# Edits to a minibinder against a Chromatiaceae DUF4845 protein

A tyrosine projects from a helix of the target, a DUF4845 domain-containing protein from Chromatiaceae, near the middle of a site formed by that helix and an adjacent exposed strand. The binder is a 67-residue minibinder. All structures and changes in binding described here are computed, and none is measured.

Target sequence: MLALAAFFVTLLVRMGPSYMTYFQVRSLMDRVIEKPELRGAGTRQVLAAVSRQLYIDGVRTVDKSDFQIKREGNEVFLVLDYQAQEHLGFNVDVLMHFEHRVPFPPRP

Starting binder sequence: EPPSPGAKKKVELEAGGIRVYVYVDEDGRIWLEVVNRAPDDVPPAEVFFSAPSLATRAMVEYLRKLA

The predicted pose of the binder on its target:
């Protein structure tokens, strides 16, 4: 039981920073799509705004190449997709996939 | 380097938009692959603790299959 608790705590410690970045970037995405100056903006302008906001927020493990603009029917989405890897010890690694999507432009 | 997609999964568990795979590569490395697609209505704190909890359960499941 001590080994199980130690494993869980190790996962928390090793995975935690990656999850903090994930939530930071999700919040960033919500802020970017709600900016009034980006209403009607093209893909290039949106990705530039994302890149600028990542720099301002000090996010270095995610950049604009991790974002895509995807069209699904009449809707357009800003899509985040990236991975983080951490070593847990011995021969065990964790690979985290982080995915998030928001409609763009946001609906009134 | 993580194994390519399609590596044989030893364990797969899913809960709340989080999916965990356990697989072993040819070098004997154990990989915990955690896929995070949590819905927007799930609080961040819930995701933060659920992911390592589910990964722990997946590892326990793998070890039980070995024994």
């Amino acid at each position: 039981m001590l080994a199980l608790a130690a494993f869980f705590v190790t996962l928390l410690v090793r995975m935690g920073p990656s999850y903090m970045t994930y939530f930071q970037v999700r919040s960033l995405m919500d802020r970017v799509i709600e900016k009034p100056e980006l209403r009607g903006a093209g893909t290039r302008q949106v990705l530039a705004a994302v890149s600028r906001q990542l720099y301002i927020d000090g996010v270095r493990t995610v950049d604009k190449s991790d974002f895509q603009i995807k069209r699904e029917g009449n809707e357009v989405f800003l899509v985040l997709d990236y991975q983080a890897q951490e070593h847990l010890g011995f021969n065990v690694d964790v690979l985290m996939h982080f995915e998030h999507r928001v409609p763009f432009p946001p609906r009134p | 380097e993580p194994p390519s997609p399609g590596a044989k999964k030893k364990v797969e568990l899913e809960a709340g938009g989080i999916r965990v795979y356990v697989y072993v590569d040819e070098d004997g490395r154990i990989w915990l692959e955690v896929v995070n697609r949590a819905p927007d209505d799930v609080p961040p704190a819930e995701v933060f603790f659920s992911a390592p909890s589910l990964a722990t359960r997946a590892m326990v499941e793998y070890l039980r299959k070995l024994a």

The binder's third strand pairs backbone to backbone with the target from N91 to E99. The binder's helix lies against a largely nonpolar target surface running from L4 to F23, which includes the tyrosine, Y19. Between these elements, binder R37 and D40 form salt bridges with target E99 and R26, respectively.

Every edit is in the binder. Each mutant is built on and compared with the reference, the best design up to that point, which is initially the starting sequence.

## A51L

For A51L, the prediction is a large regression from the reference. Binder A51 sits in the helix against target Y19, and leucine keeps that contact. Elsewhere, binder W31 gains target L95 while binder M59 loses target V92. A plausible inference is that the longer side chain is hard to accommodate beside the tyrosine and disturbs the seating of the helix. The edit is dropped.

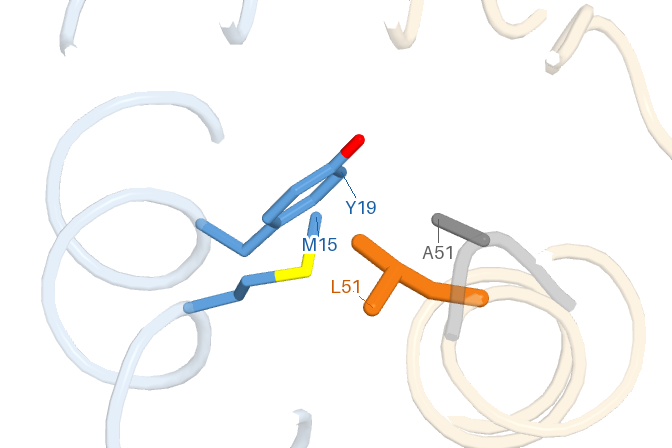
A51L is shown with target M15 and Y19, with the old side chain in gray, the new one in orange and target residues in blue. Dashes in these pictures mark polar contacts in a single prediction; the discussion ignores those that don't recur across predictions.

## A51I

Computed against the reference, A51I is negative for binding. Isoleucine also rests on target Y19, but binder N36, T56 and M59 lose their packing with target Y22, L4 and V92, respectively. Both larger side chains cost contacts at a distance, which suggests that space here is limited. Alanine stays.

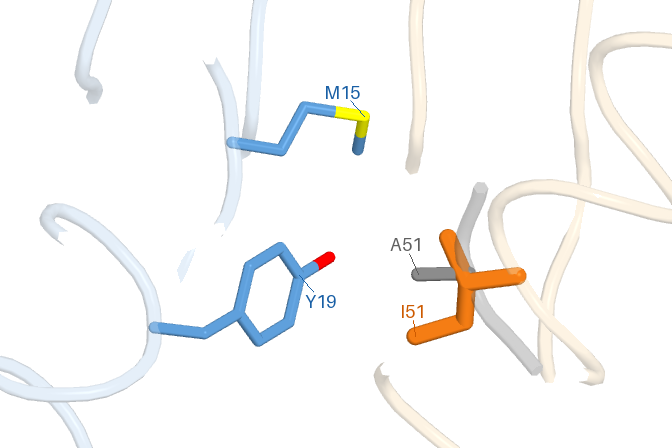
A51I is shown with target M15 and Y19.

## E33R

The E33R mutant is predicted to bind far more loosely than the reference. The original glutamate, on the pairing strand, lies against target L95. The mutant cannot be placed on the target with confidence, so there are no reliable new contacts to explain the loss. The edit is discarded.

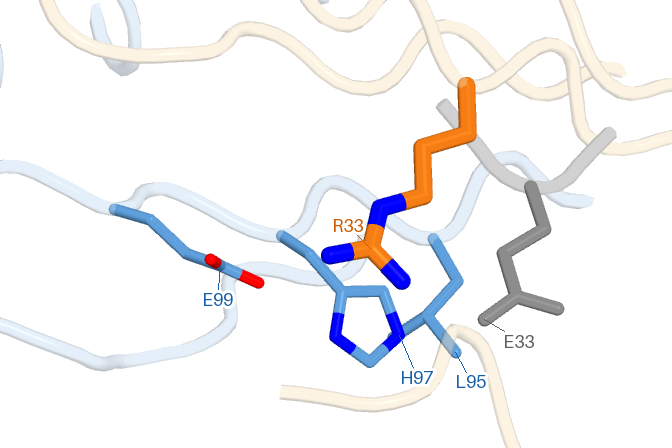
E33R is shown with the mutant laid onto the earlier design's pose, beside target L95, H97 and E99.

## G28K

With G28K, predicted binding holds steady. Binder position 28, at the start of the pairing strand, hydrogen-bonds to target N91 through its backbone both before and after the edit. The lysine side chain finds no partner, and a new contact between binder W31 and target L95 brings no evident benefit. The reference is unchanged.

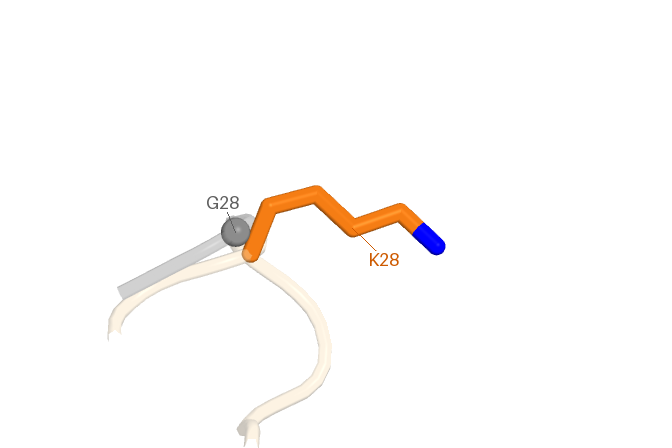
G28K is shown with no target residue close enough to be drawn.

## N36Q+R37N+D40P

N36Q+R37N+D40P gives essentially no predicted change from the reference. At the end of the binder strand, Q36 preserves the hydrogen bond to target Y19 and the packing on Y19, Y22 and F98, but loses the side-chain bond to the H97 backbone. In the binder loop, N37 and P40 give up the salt bridges to target E99 and R26. These exposed charge pairs may contribute little, although the edits could offset one another. None is kept.

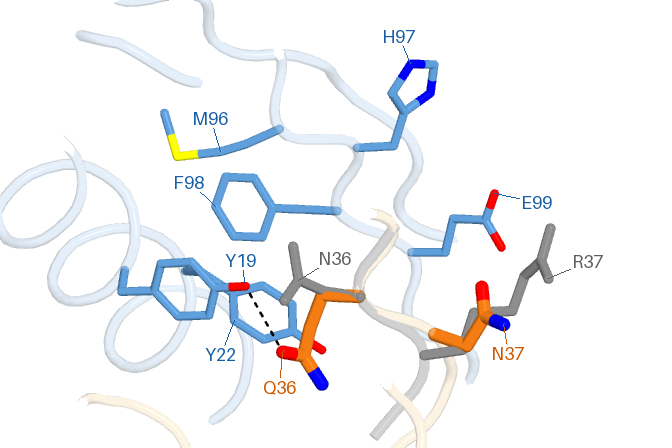
N36Q and R37N are shown with target Y19, Y22, H97, F98 and E99.

## P52V

Relative to the reference, P52V is computed to be positive for binding. Proline in the binder helix contacts target F8, L11 and L12. Valine keeps these and reaches M15. Binder F48 shifts from target M20 to M15, and binder T56 gains target F8, while binder V47 loses target Y19.

Valine probably fits this nonpolar patch better, and it also restores a backbone NH that proline cannot offer the helix. The mutant becomes the reference.

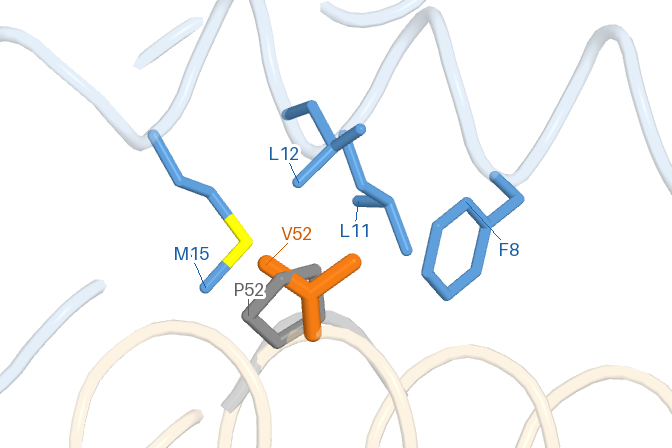
P52V is shown with target F8, L11, L12 and M15.

## N36I+R37K+V47F

The N36I+R37K+V47F mutant is a tighter predicted binder than the reference. Binder I36 gives up the asparagine's side-chain hydrogen bonds, keeps the strand pairing and packs among target Y19, Y22 and F98. Binder K37 lies against target E99 without the former salt bridge. In the binder helix, position 47 exchanges target F23 for Y19 on becoming phenylalanine.

Binder A38 also gains packing and a backbone hydrogen bond with target Y22, although binder A51 and V52 lose target Y19 and M15, respectively. Better nonpolar coverage of the aromatic cluster may explain the gain, but no single edit can be credited. All three are carried forward.

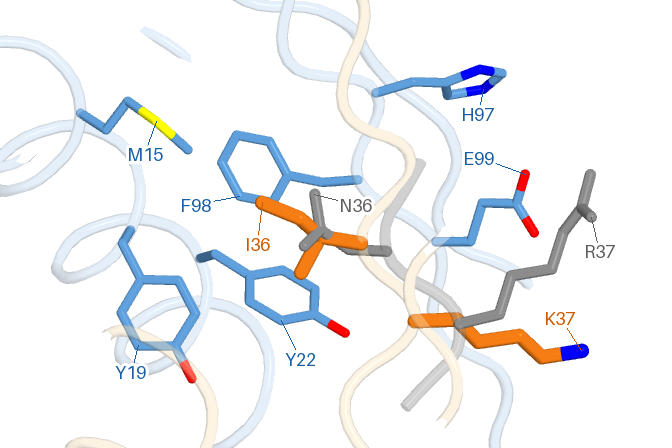
N36I and R37K are shown with target Y19, Y22, H97, F98 and E99.

## R29K+E33R+M59V

Modelled binding stays about level with R29K+E33R+M59V. On the binder strand, K29 retains the salt bridge to target D93 and adds packing there, while R33 trades contact with target L95 for a hydrogen bond to H97. In the binder helix, V59 keeps target F7 but does not reach V92.

Arginine at position 33 is tolerated in this setting, so its earlier predicted penalty appears to depend on the surrounding sequence. The reference stands.

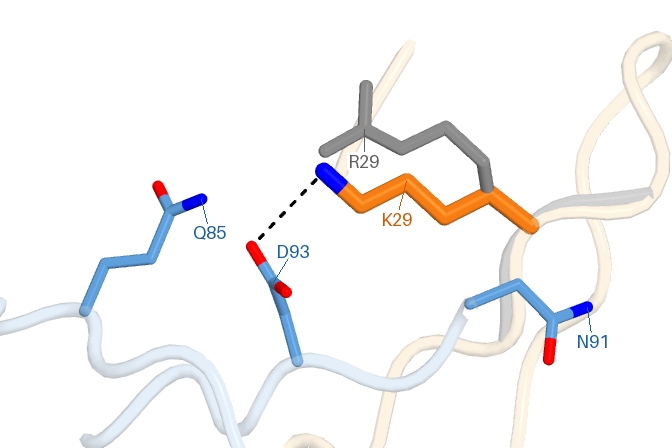
R29K is shown with target Q85, N91 and D93.

## F48L

F48L is a predicted regression from the reference. The binder's phenylalanine spans target L12, M15, G16 and Y19. Leucine keeps L12 and Y19 and adds a backbone hydrogen bond to Y19, but loses M15 and G16. Glycine leaves a hollow on a helix surface, and the broad ring probably covers it better than leucine can. F48 is retained.

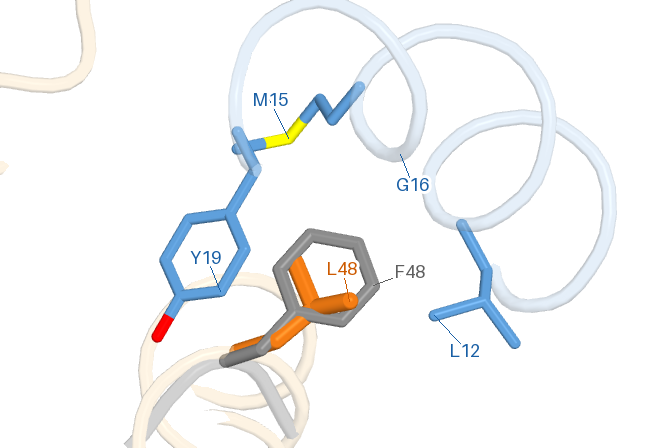
F48L is shown with target L12, M15, G16 and Y19.

## E1G

The computed outcome for E1G is positive for binding compared with the reference. Neither glutamate nor glycine at the binder's N-terminus makes a persistent contact with the target, so the contacts do not explain the gain. The edit is carried forward.

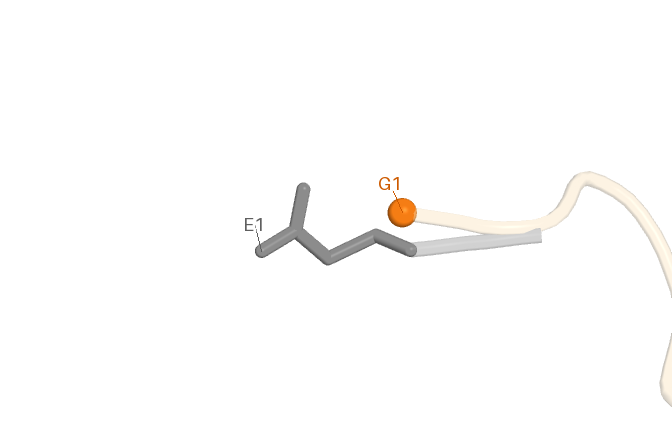
E1G is shown with no target residue close enough to be drawn.

## P3L+G28Y+L32M

The P3L+G28Y+L32M mutant is predicted to bind about as tightly as the reference. Binder position 3 still only grazes target L95, and Y28 keeps the backbone bond to target N91. Binder M32 preserves the strand pairing and the contact with target F7, but exchanges L11 for V94.

Binder P2 gains target Q85 and L95, while binder E33 and M59 lose target L95 and V92, respectively. Nonpolar contact appears to be redistributed without net benefit, and the edits are not adopted.

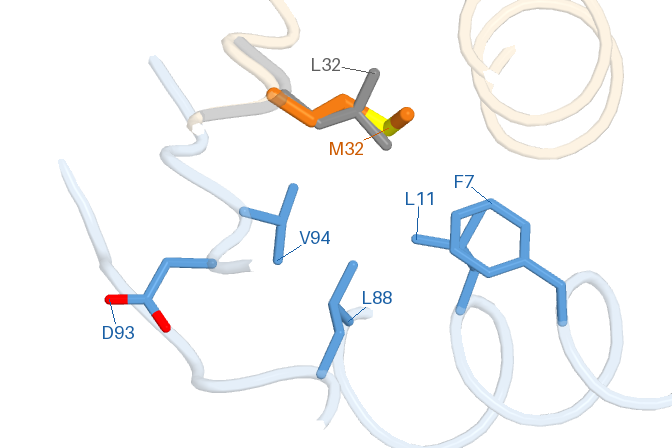
L32M is shown with target F7, L11, L88, D93 and V94.

## E33A

With E33A, computed binding is essentially unchanged. Alanine retains only marginal contact with target L95, on which the glutamate packs, and binder M59 loses target V92. The glutamate side chain therefore seems dispensable in this background. With no gain, the reference keeps E33.

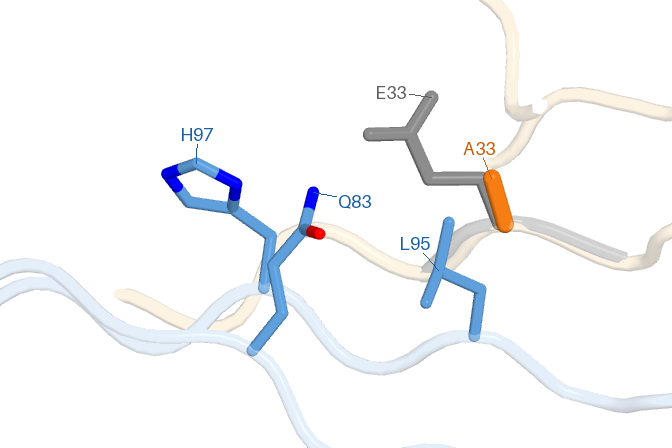
E33A is shown with target Q83, L95 and H97.

## A38E

A38E marks a regression from the reference in predicted binding. In the binder loop, alanine packs on target Y22 and F23, and its backbone hydrogen-bonds to Y22 and R26. Glutamate loses all of this and only brushes target R101. The salt bridge from binder D40 to target R26 also disappears, although binder P39 now packs there.

A carboxylate is probably ill suited to this aromatic surface and displaces the loop. The edit is dropped.

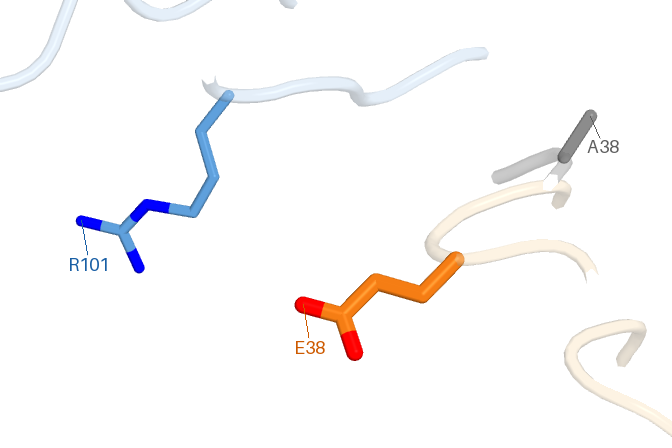
A38E is shown with the old binder laid onto the new pose, beside target R101.

## S53M

Against the reference, S53M is computed to be flat for binding. Serine in the binder helix is barely within reach of target F8, whereas methionine packs on it. Binder V52 already contacts that ring, so further coverage may add little. Serine stays.

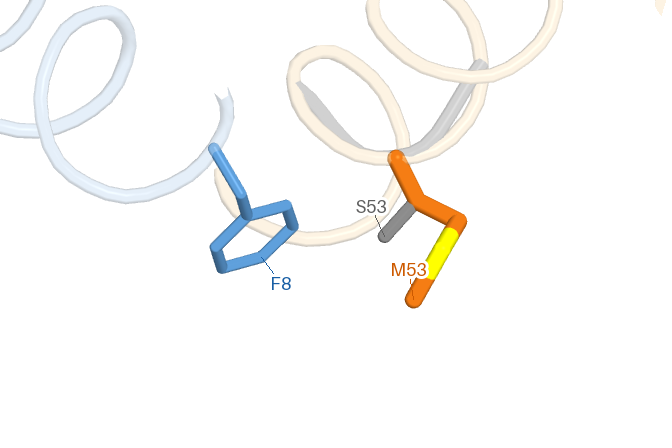
S53M is shown with target F8.

## I36M

The I36M mutant is expected to bind about as tightly as the reference. Methionine keeps the strand pairing and target Y19 and F98, loses Y22, and reaches M15 and M96. Binder R19 gains a salt bridge with target E99, but binder K37 comes close to the like charge of target R101. These changes may cancel, and the pocket appears to accept either nonpolar shape. I36 remains.

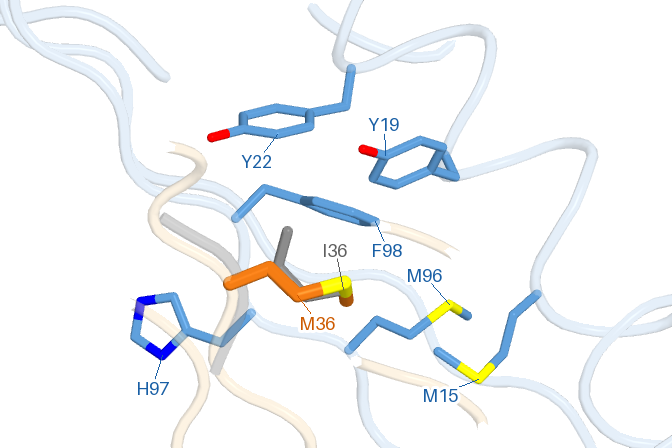
I36M is shown with target M15, Y19, Y22, M96 and F98.

## W31R+V34T+V35T

With W31R+V34T+V35T, predicted binding deteriorates sharply. All three edits lie on the pairing strand. Binder R31 replaces the tryptophan's packing on target Q85 and D93 with a hydrogen bond to Q85. Binder T34 keeps the pairing and adds a bond to the target L95 backbone, but loses target M15. Position 35 has little contact before or after.

Binder L32 also loses target L11, and binder P44 loses its backbone bond to target Y19. The new polar contacts probably fail to replace the lost packing, though the edits cannot be separated. None is kept.

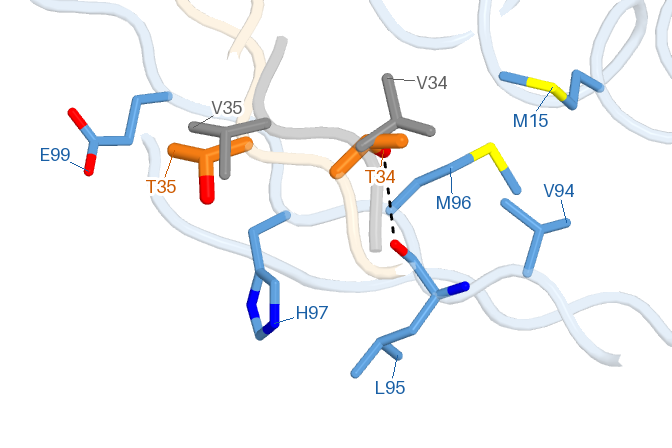
V34T and V35T are shown with target M15, V94, L95, H97 and E99.

## A38W+D40E+V52E

A38W+D40E+V52E is a large predicted regression from the reference. In the binder loop, W38 keeps the alanine's contacts and adds packing on target R26, while E40 preserves the salt bridge to R26. Binder E52 remains among target F8, L11 and L12 and hydrogen-bonds to the L12 backbone. Binder L32, P44 and T56 lose contacts with target L11, Y19 and L4, respectively.

Burying a carboxylate in a nonpolar patch is a likely cost, but V52E is not tested alone and the bulky tryptophan may contribute. The edits are discarded.

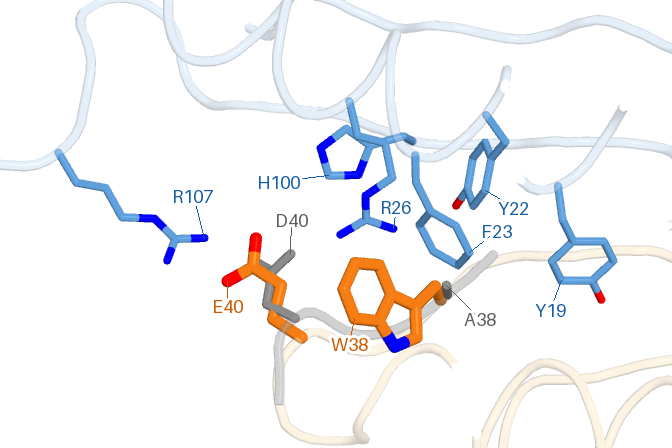
A38W and D40E are shown with target Y19, Y22, F23 and R26.

## Final design

The best design overall is E1G+N36I+R37K+V47F+P52V. Its predicted binding is far better than that of the starting design, and its interface is modelled with confidence.

Final binder sequence: GPPSPGAKKKVELEAGGIRVYVYVDEDGRIWLEVVIKAPDDVPPAEFFFSAVSLATRAMVEYLRKLA

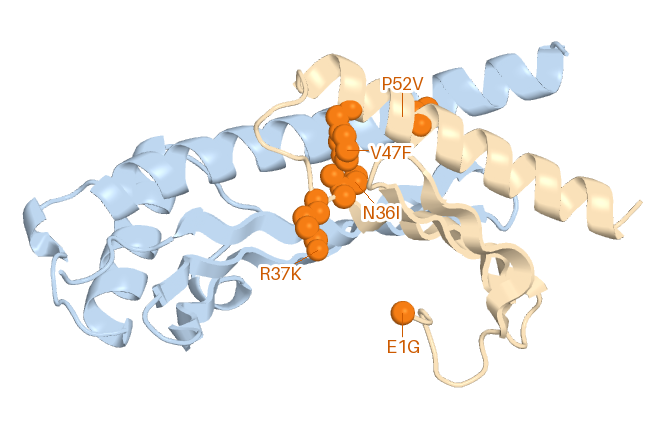
The final complex is shown with the target in pale blue, the binder in pale orange and the side chains that differ from the start as orange spheres.

## What the target wants from a binder

The predictions favor a binder strand that pairs with target N91, D93, L95, H97 and E99 through positions 28 to 36. Its side chains supply nonpolar packing, with binder I30 on target V92, L32 on F7 and L11, and V34 on M15, while binder W31 covers target Q85 and D93. At position 36, isoleucine or methionine suits the pocket by target Y19 and F98.

Along the binder helix, the favored residues are an aromatic at 48 over target G16, a small residue at 51 and valine at 52 against target F8, L11 and L12. Binder F47 on target Y19 fits this pattern, although its contribution is not isolated. In the loop, alanine at 38 sits well against target Y22 and F23.

The predictions argue against added bulk at 51, leucine at 48 and glutamate at 38. Less certainly, they disfavor charge at 52 and making the pairing strand more polar. Arginine at 33 is a risk that depends on context. Peripheral salt bridges and extra contacts at the rim appear to matter less than well-fitted nonpolar packing along the paired strand and the target helix.